# Fitting a minibinder to a DinB-like protein

The binder covers a largely helical surface of a DinB-like domain-containing protein from the Terrabacteria group, where aromatic and aliphatic side chains lie among charged ones. The 88-residue minibinder meets it chiefly with its first and third helices and a loop.

Target: MPINQVFAKAFARNLWIIEAQTAGLTHQDSLVQVPGMNCLNWVLGHLADYRDQVLTMLGETPALGEEGARYQRDSDPVPGDGPGVVSLERLLAVLKEGQVRISAALSALSDEALGAEETVNDRRLTLEDRLHFAYFHDTYHTGQTELLRAVAGKTDKVI

Starting binder: GELSFEEFLDRQEYVIFFLVRELGKANLQGRDPRELASPDDNSPVAQVFRIIIRFLDSGDFTAEADRKAFLQAFDVLDRNRDQFRDFQ

Folding the sequences together gives this model.
Amino acid sequence: MPINQVFAKAFARNLWIIEAQTAGLTHQDSLVQVPGMNCLNWVLGHLADYRDQVLTMLGETPALGEEGARYQRDSDPVPGDGPGVVSLERLLAVLKEGQVRISAALSALSDEALGAEETVNDRRLTLEDRLHFAYFHDTYHTGQTELLRAVAGKTDKVI
Amino acid sequence: GELSFEEFLDRQEYVIFFLVRELGKANLQGRDPRELASPDDNSPVAQVFRIIIRFLDSGDFTAEADRKAFLQAFDVLDRNRDQFRDFQ
């Protein structure tokens, strides 16, 4: 399978996992706190904000947009509802819309475009390198959803 | 045989999900998750824990340099799959 299609499948699989792990959860469930960890709401907002970086790398517009500012790297935890906190329903809708555009843009991506280099924090990285970093980030946060579902009292195995 | 890129990502995902579960267990137990990444532990799994901790601390991830560590950790986890289930 071509590398661009492998990435499209990989990001889509992560969303499929997120949708399964969030099934039956309410917005309030996404705010349940675990000491030493960010809650599910922060994790999904942060993942969605970083997926906006993926869209931008591919020449697309952000899906979460300005709402992502609340969830950026090193932002405060989400202790409950408050300024800039996005509903679980909206985060999932943003992720679903964004994935359609990510898949389309990746499917159209050439091998030449994957090899294009850019300087990122004093390193020369290809677009493929940057997509792989984004996939790693996306997968790490996707993996957190299993525990964060369980702490909300939903201990059924959905995957 | 040579791994396809897709096969590598599937293995990397498996390792990431295993390690994220272990980090989360440590947090729920009130333990420092850095204990899983002790610099004295030379096992492939501990090496990947250090990669994840570095990523969390600094946002640093180098796909080429880290590829071997992920594949070695996968081999350990795959060989010992039943043993890890007995601990769960």
């Amino acid at each position: 399978m071509p590398i661009n299609q492998v990435f499209a499948k990989a990001f889509a699989r992560n969303l499929w996992i997120i949708e399964a792990q969030t099934a039956g959860l309410t917005h309030q469930d996404s705010l349940v706190q675990v000491p030493g960890m960010n809650c599910l709401n922060w994790v999904l907002g942060h993942l969605a904000d970083y997926r906006d970086q993926v869209l931008t790398m591919l020449g697309e517009t952000p899906a979460l947009g300005e709402e992502g500012a609340r969830y950026q790297r090193d932002s405060d935890p989400v202790p409950g509802d408050g300024p800039g906190v996005v509903s679980l329903e909206r985060l999932l809708a943003v992720l679903k819309e964004g994935q359609v555009r990510i898949s389309a843009a990746l499917s159209a991506l050439s091998d030449e475009a994957l090899g294009a280099e850019e300087t990122v924090n004093d390193r020369r990285l290809t677009l493929e390198d940057r997509l792989h970093f984004a996939y790693f980030h996306d997968t790490y946060h996707t993996g957190q959803t299993e525990l964060l579902r369980a702490v909300a009292g939903k201990t059924d195995k959905v995957i | 045989g040579e791994l396809s890129f897709e096969e590598f990502l599937d293995r990397q995902e498996y390792v990431i999900f295993f390690l994220v579960r272990e980090l989360g267990k440590a947090n729920l137990q009130g333990r420092d998750p850095r204990e899983l990444a002790s610099p004295d532990d030379n096992s492939p799994v501990a090496q990947v824990f250090r990669i994840i901790i570095r990523f969390l601390d600094s946002g640093d991830f180098t796909a080429e340099a880290d590829r071997k560590a992920f594949l070695q950790a996968f081999d350990v986890l795959d060989r010992n799959r039943d043993q890890f289930r007995d601990f769960q």

All structures and outcomes here are computational predictions, not experimental measurements. Each variant adds binder mutations to the incumbent, the best design so far, and is compared with it.

## Variant 1

Q: What does L9D/F17H/L28M do to the starting design?

A: It ranks far worse, and cannot be placed reliably on the target. Binder Leu9 originally lies against target Val6, Phe7, His132 and Tyr135, Phe17 against Ile17, Thr139, Thr142 and Gly143, and Leu28 against Leu147. Burying a charge at 9 and a polar ring at 17 is probably costly.

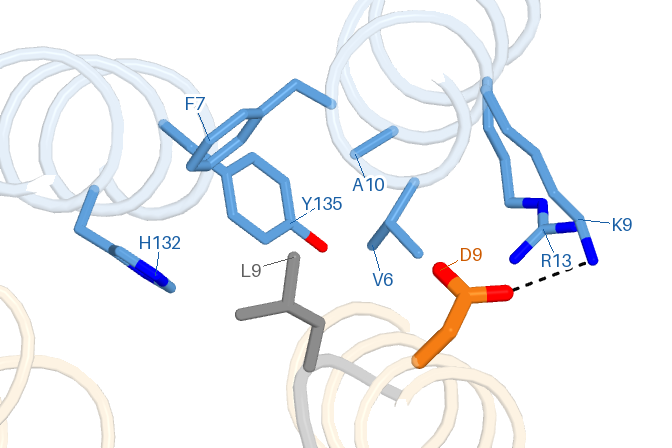
L9D near target Val6, Phe7 and Tyr135, with the old side chain gray, the new one orange and target residues blue. Dashes in these pictures mark polar contacts in a single prediction; the text goes by what most predictions agree on, which may be fewer bonds.

## Variant 2

Q: How does E6M/L23D/L56V fare?

A: The calculation strongly disfavors it and finds no dependable binding mode. Methionine cannot keep binder Glu6's salt bridge to target Lys9. Binder Leu23 grazes target Tyr140 and Leu56 rests on it, so adding charge and trimming carbon around that ring may also hurt.

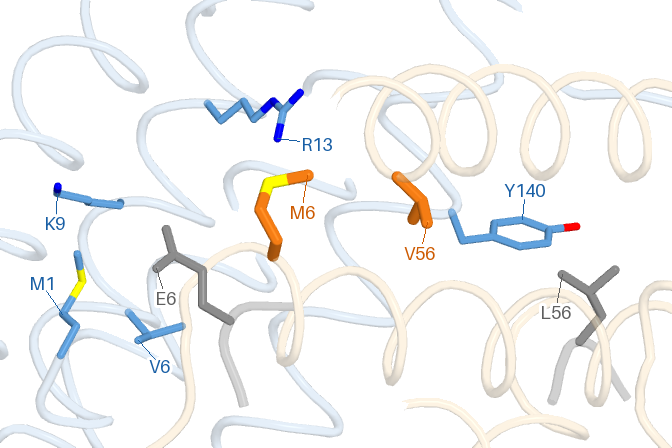
E6M and L56V with target Met1, Val6, Lys9 and Tyr140.

## Variant 3

Q: What follows from F5N/S58D/F61Y?

A: It ranks better and becomes the incumbent. Binder Asn5 keeps target Ile3 but gives up Val6 and Phe7, while Asp58, like the serine, only brushes target Arg73. Binder Tyr61 holds target Phe133 and Phe136 but leaves His132, as do binder Phe8, Leu9 and Gln12. These losses do not explain the gain.

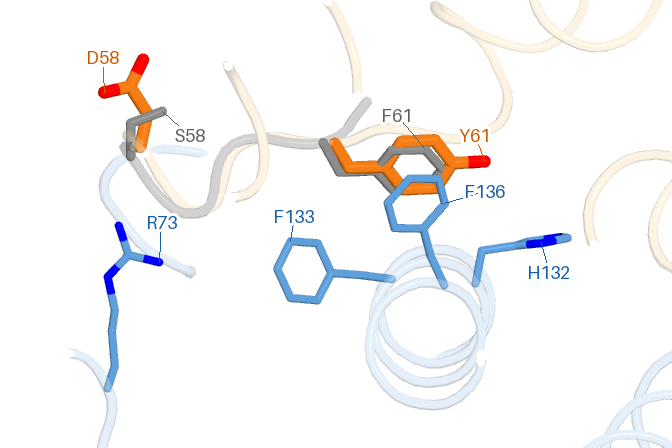
F61Y and S58D with target Arg73, His132, Phe133 and Phe136.

## Variant 4

Q: Where does F17V/F84M/F87Y rank?

A: It ranks worse. Binder Val17 loses the phenylalanine's hold on target Ile17, Thr139, Thr142 and Gly143, presumably because it is too short. Binder position 87 also loses target Ile159, while 84 has no lasting contact either way.

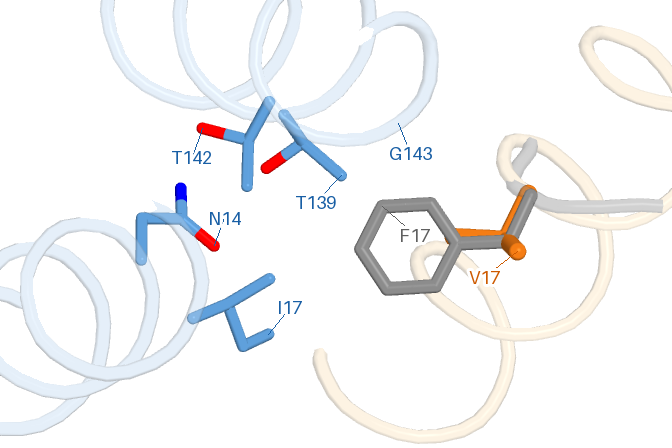
F17V with target Ile17, Thr139, Thr142 and Gly143.

## Variant 5

Q: What is the effect of E6A/L9Y/I16V?

A: The calculation disfavors it. Binder Ala6 leaves target Met1 and only skims Val6, while Val16 keeps the isoleucine's partners. Binder Tyr9 adds target Ile3, Val6 and a hydrogen bond to His132. However, the binder shifts, and its Ile52 leaves target Tyr140, so the larger ring may gain contacts at a cost elsewhere.

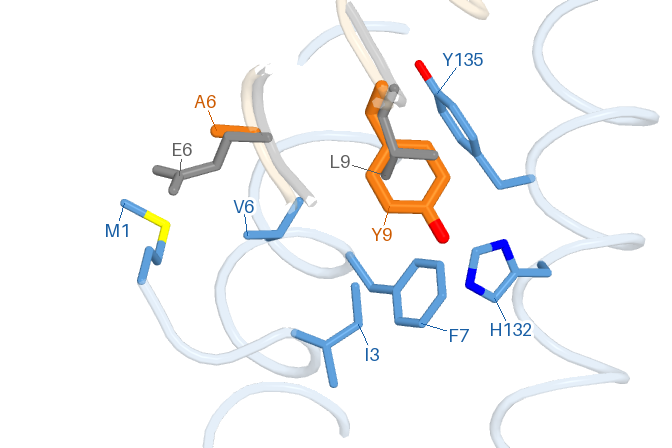
L9Y and E6A with target Met1, Ile3, Val6, Phe7, His132 and Tyr135.

## Variant 6

Q: How does V20Y/F55I/D86N compare?

A: It ranks far worse. Binder Tyr20 meets the same target Tyr140, Gly143 and Gln144 as valine, and position 86 stays unengaged. Binder Ile55 loses the phenylalanine's contacts with target Phe133, Phe136, His137 and Tyr140. That loss, or crowding at 20, could be responsible.

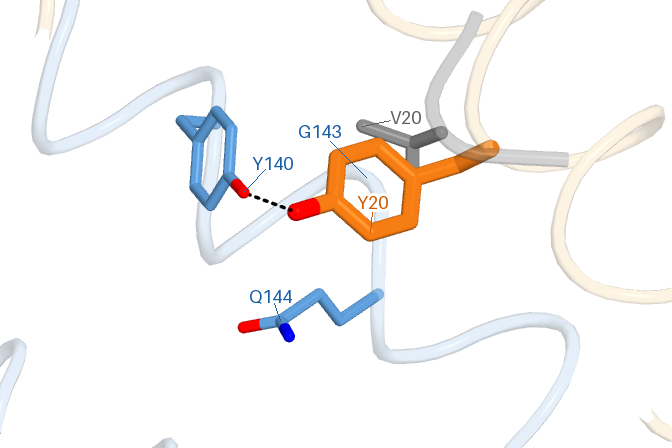
V20Y with target Tyr140, Gly143 and Gln144.

## Variant 7

Q: What happens with F55L/D57E/F70L?

A: This variant is disfavored. All three binder positions disengage: 55 from the aromatic patch, 57 from its backbone hydrogen bond with target Arg73, and 70 from target Phe136. Leucine keeps phenylalanine's hydrophobic character but may lack its reach.

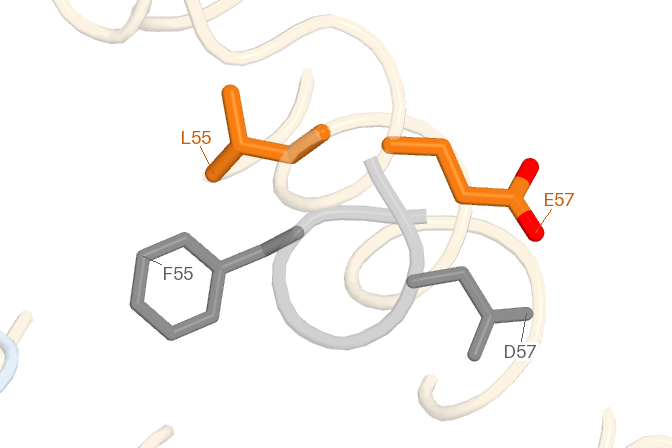
F55L and D57E, with the old binder laid onto the new pose and no target residue near enough to draw.

## Variant 8

Q: What does the calculation make of R21F/N27Y/D86L?

A: It favors the variant, which becomes the incumbent. Binder Phe21 forfeits arginine's salt bridge to target Glu146, and Leu86 makes no persistent contact. Binder Tyr27 meets target Gly36 and Met37 as asparagine did, perhaps covering that loop more fully.

The binder also shifts. Its Phe8 reaches target His132, Gln12 reaches Tyr135 and Asn5 hydrogen-bonds to the Met1 backbone, while its Phe55 disengages. No single mutation can be credited.

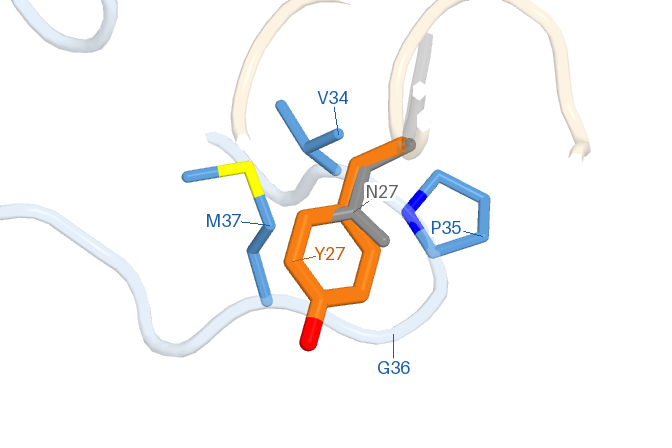
N27Y beside target Val34, Pro35, Gly36 and Met37.

## Variant 9

Q: How is I16V/F17L/G24S ranked?

A: It ranks worse. Binder Val16 retains target Phe136, Thr139 and Tyr140, and Ser24 sits more firmly against target Leu147 than glycine did. Binder Leu17, though, loses target Ile17 and Thr142 and merely grazes Thr139 and Gly143. A flat ring probably covers this surface better than a branched chain.

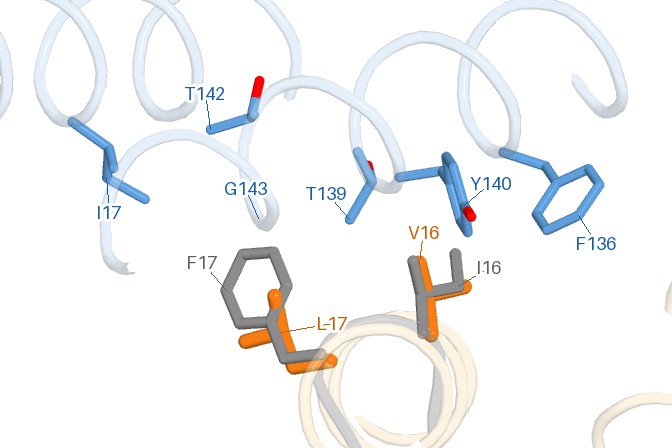
I16V and F17L with target Ile17, Phe136, Thr139, Tyr140 and Gly143.

## Variant 10

Q: What comes of I16S/L56W/D58W?

A: It is strongly disfavored. Binder Ser16 loses target Tyr140, Trp56 keeps Phe136 but loses Phe133, and Trp58 drops the backbone hydrogen bond to Arg123. Small, polar serine likely leaves the target's aromatic surface poorly covered, and the tryptophans bring no new partners.

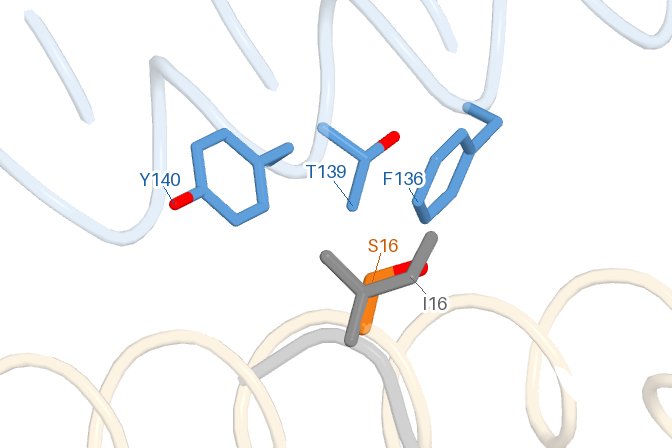
I16S with target Phe136, Thr139 and Tyr140.

## Variant 11

Q: Where does I16H/Y27F/L56F stand?

A: It ranks far worse. Binder Phe27 and Phe56 preserve their predecessors' partners, but His16 loses target Tyr140, as serine did. This suggests that position 16 needs a nonpolar side chain, although the other mutations may contribute.

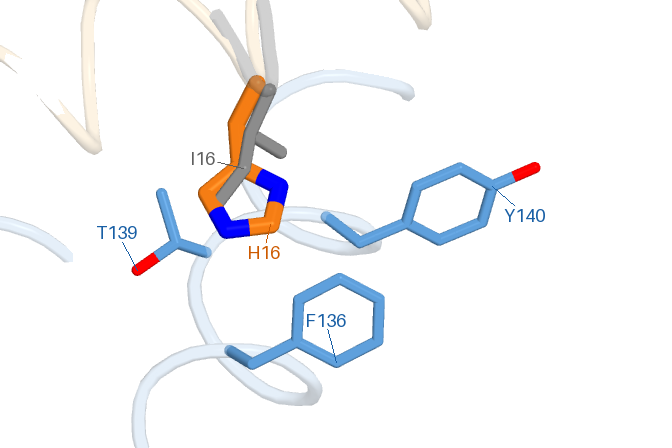
I16H with target Phe136, Thr139 and Tyr140.

## Variant 12

Q: What does L9F/F17Q/F70I do?

A: The calculation disfavors it. Binder Phe9 extends beyond target Phe7 and Tyr135 to Ile3, Val6, Ala10 and His132. Binder Gln17, however, loses target Ile17 and Thr142, and Ile70 scarcely reaches Phe136. Losing those rings may outweigh the broader contact at 9.

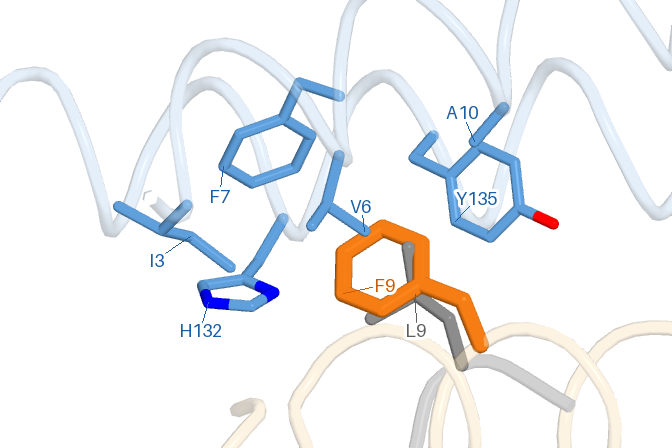
L9F with target Ile3, Val6, Phe7, Ala10, His132 and Tyr135.

## Variant 13

Q: How does F55L/D58E/T62V fare?

A: It ranks worse. Binder Leu55 reaches target Phe133 and Phe136, where the incumbent's phenylalanine has no stable contact, and Val62 trades target Asp129 for Phe133. Binder Glu58 loses the backbone hydrogen bond to target Arg123. Removing polar contacts around this binder loop may cost more than the new packing returns.

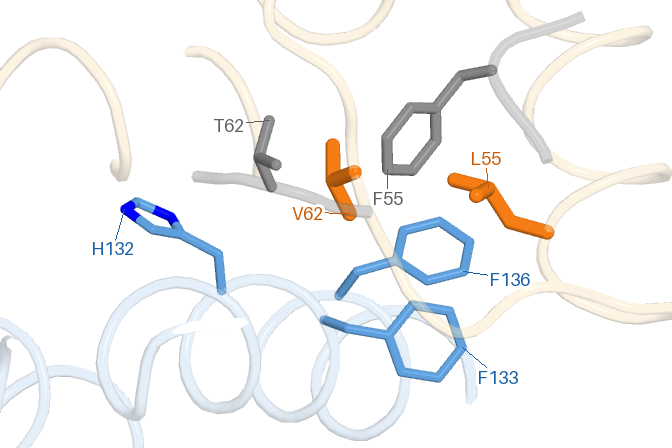
T62V and F55L with target His132, Phe133 and Phe136, the old binder laid onto the new pose.

## Variant 14

Q: What is the effect of N5H/Y27V/D66Q?

A: It ranks about the same, so the incumbent stays. Binder His5 keeps target Ile3 and Val6 but loses the hydrogen bond to Met1, and Val27 still meets Gly36 and Met37. Binder Gln66 gains hydrogen bonds to the backbone of target Asp129 and Phe133. Gains and losses may cancel.

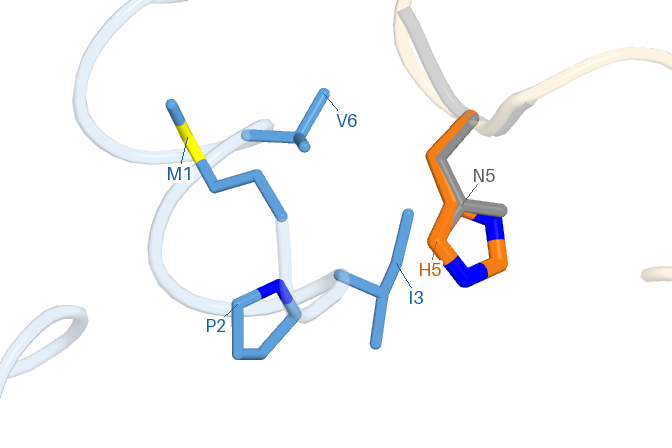
N5H with target Met1, Pro2, Ile3 and Val6.

## Variant 15

Q: What follows from N5F/L9R/G24L?

A: It is strongly disfavored, with no trustworthy placement on the target. Binder Phe5 is tolerated in the starting design, so suspicion falls on the other mutations. Binder Arg9 puts a charge where leucine meets target Phe7 and Tyr135, and Leu24 adds bulk near target Leu147.

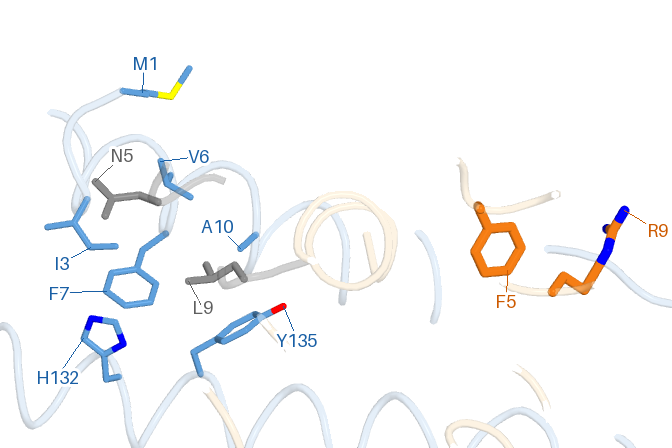
L9R and N5F with target Ile3, Val6, Phe7 and Tyr135, the variant laid onto the earlier design's pose.

## What the target wants

The best design is variant 8, carrying F5N/R21F/N27Y/S58D/F61Y/D86L. It ranks better than the start, and its interface is predicted with confidence.

Final binder: GELSNEEFLDRQEYVIFFLVFELGKAYLQGRDPRELASPDDNSPVAQVFRIIIRFLDDGDYTAEADRKAFLQAFDVLDRNRDQFRLFQ

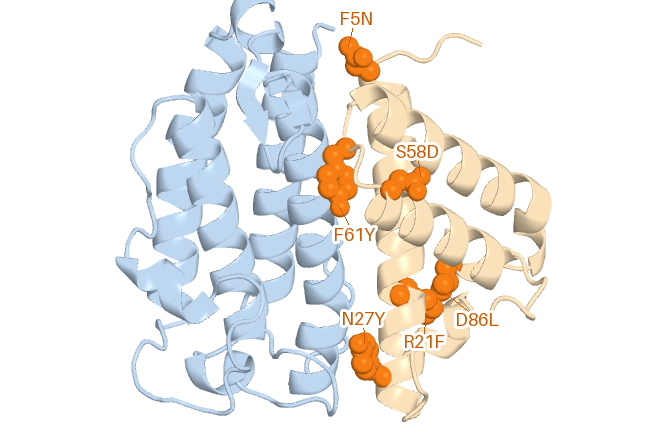
The final complex, with the target pale blue, the binder pale orange and side chains that differ from the start as orange spheres.

Because mutations came in groups, preferences at single positions are inferences. The predictions favor a nonpolar face on the binder's first helix: Leu9 against target Phe7 and Tyr135, Ile16 against Phe136, Thr139 and Tyr140, the Phe17 ring across Ile17, Thr142 and Gly143, and compact Val20 beside Tyr140.

They also favor keeping binder Leu56, Tyr61 and Phe70 around target Phe133 and Phe136. The best design's polar links include binder Glu13's salt bridge to target Arg13 and Asp58's backbone hydrogen bond to Arg123. Binder positions 5 and 27 appear more permissive.

The calculations argue against charge at binder position 9, polar side chains at 16, and giving up phenylalanine at 17. Larger rings at 9 add contacts, but neither variant carrying one ranks better.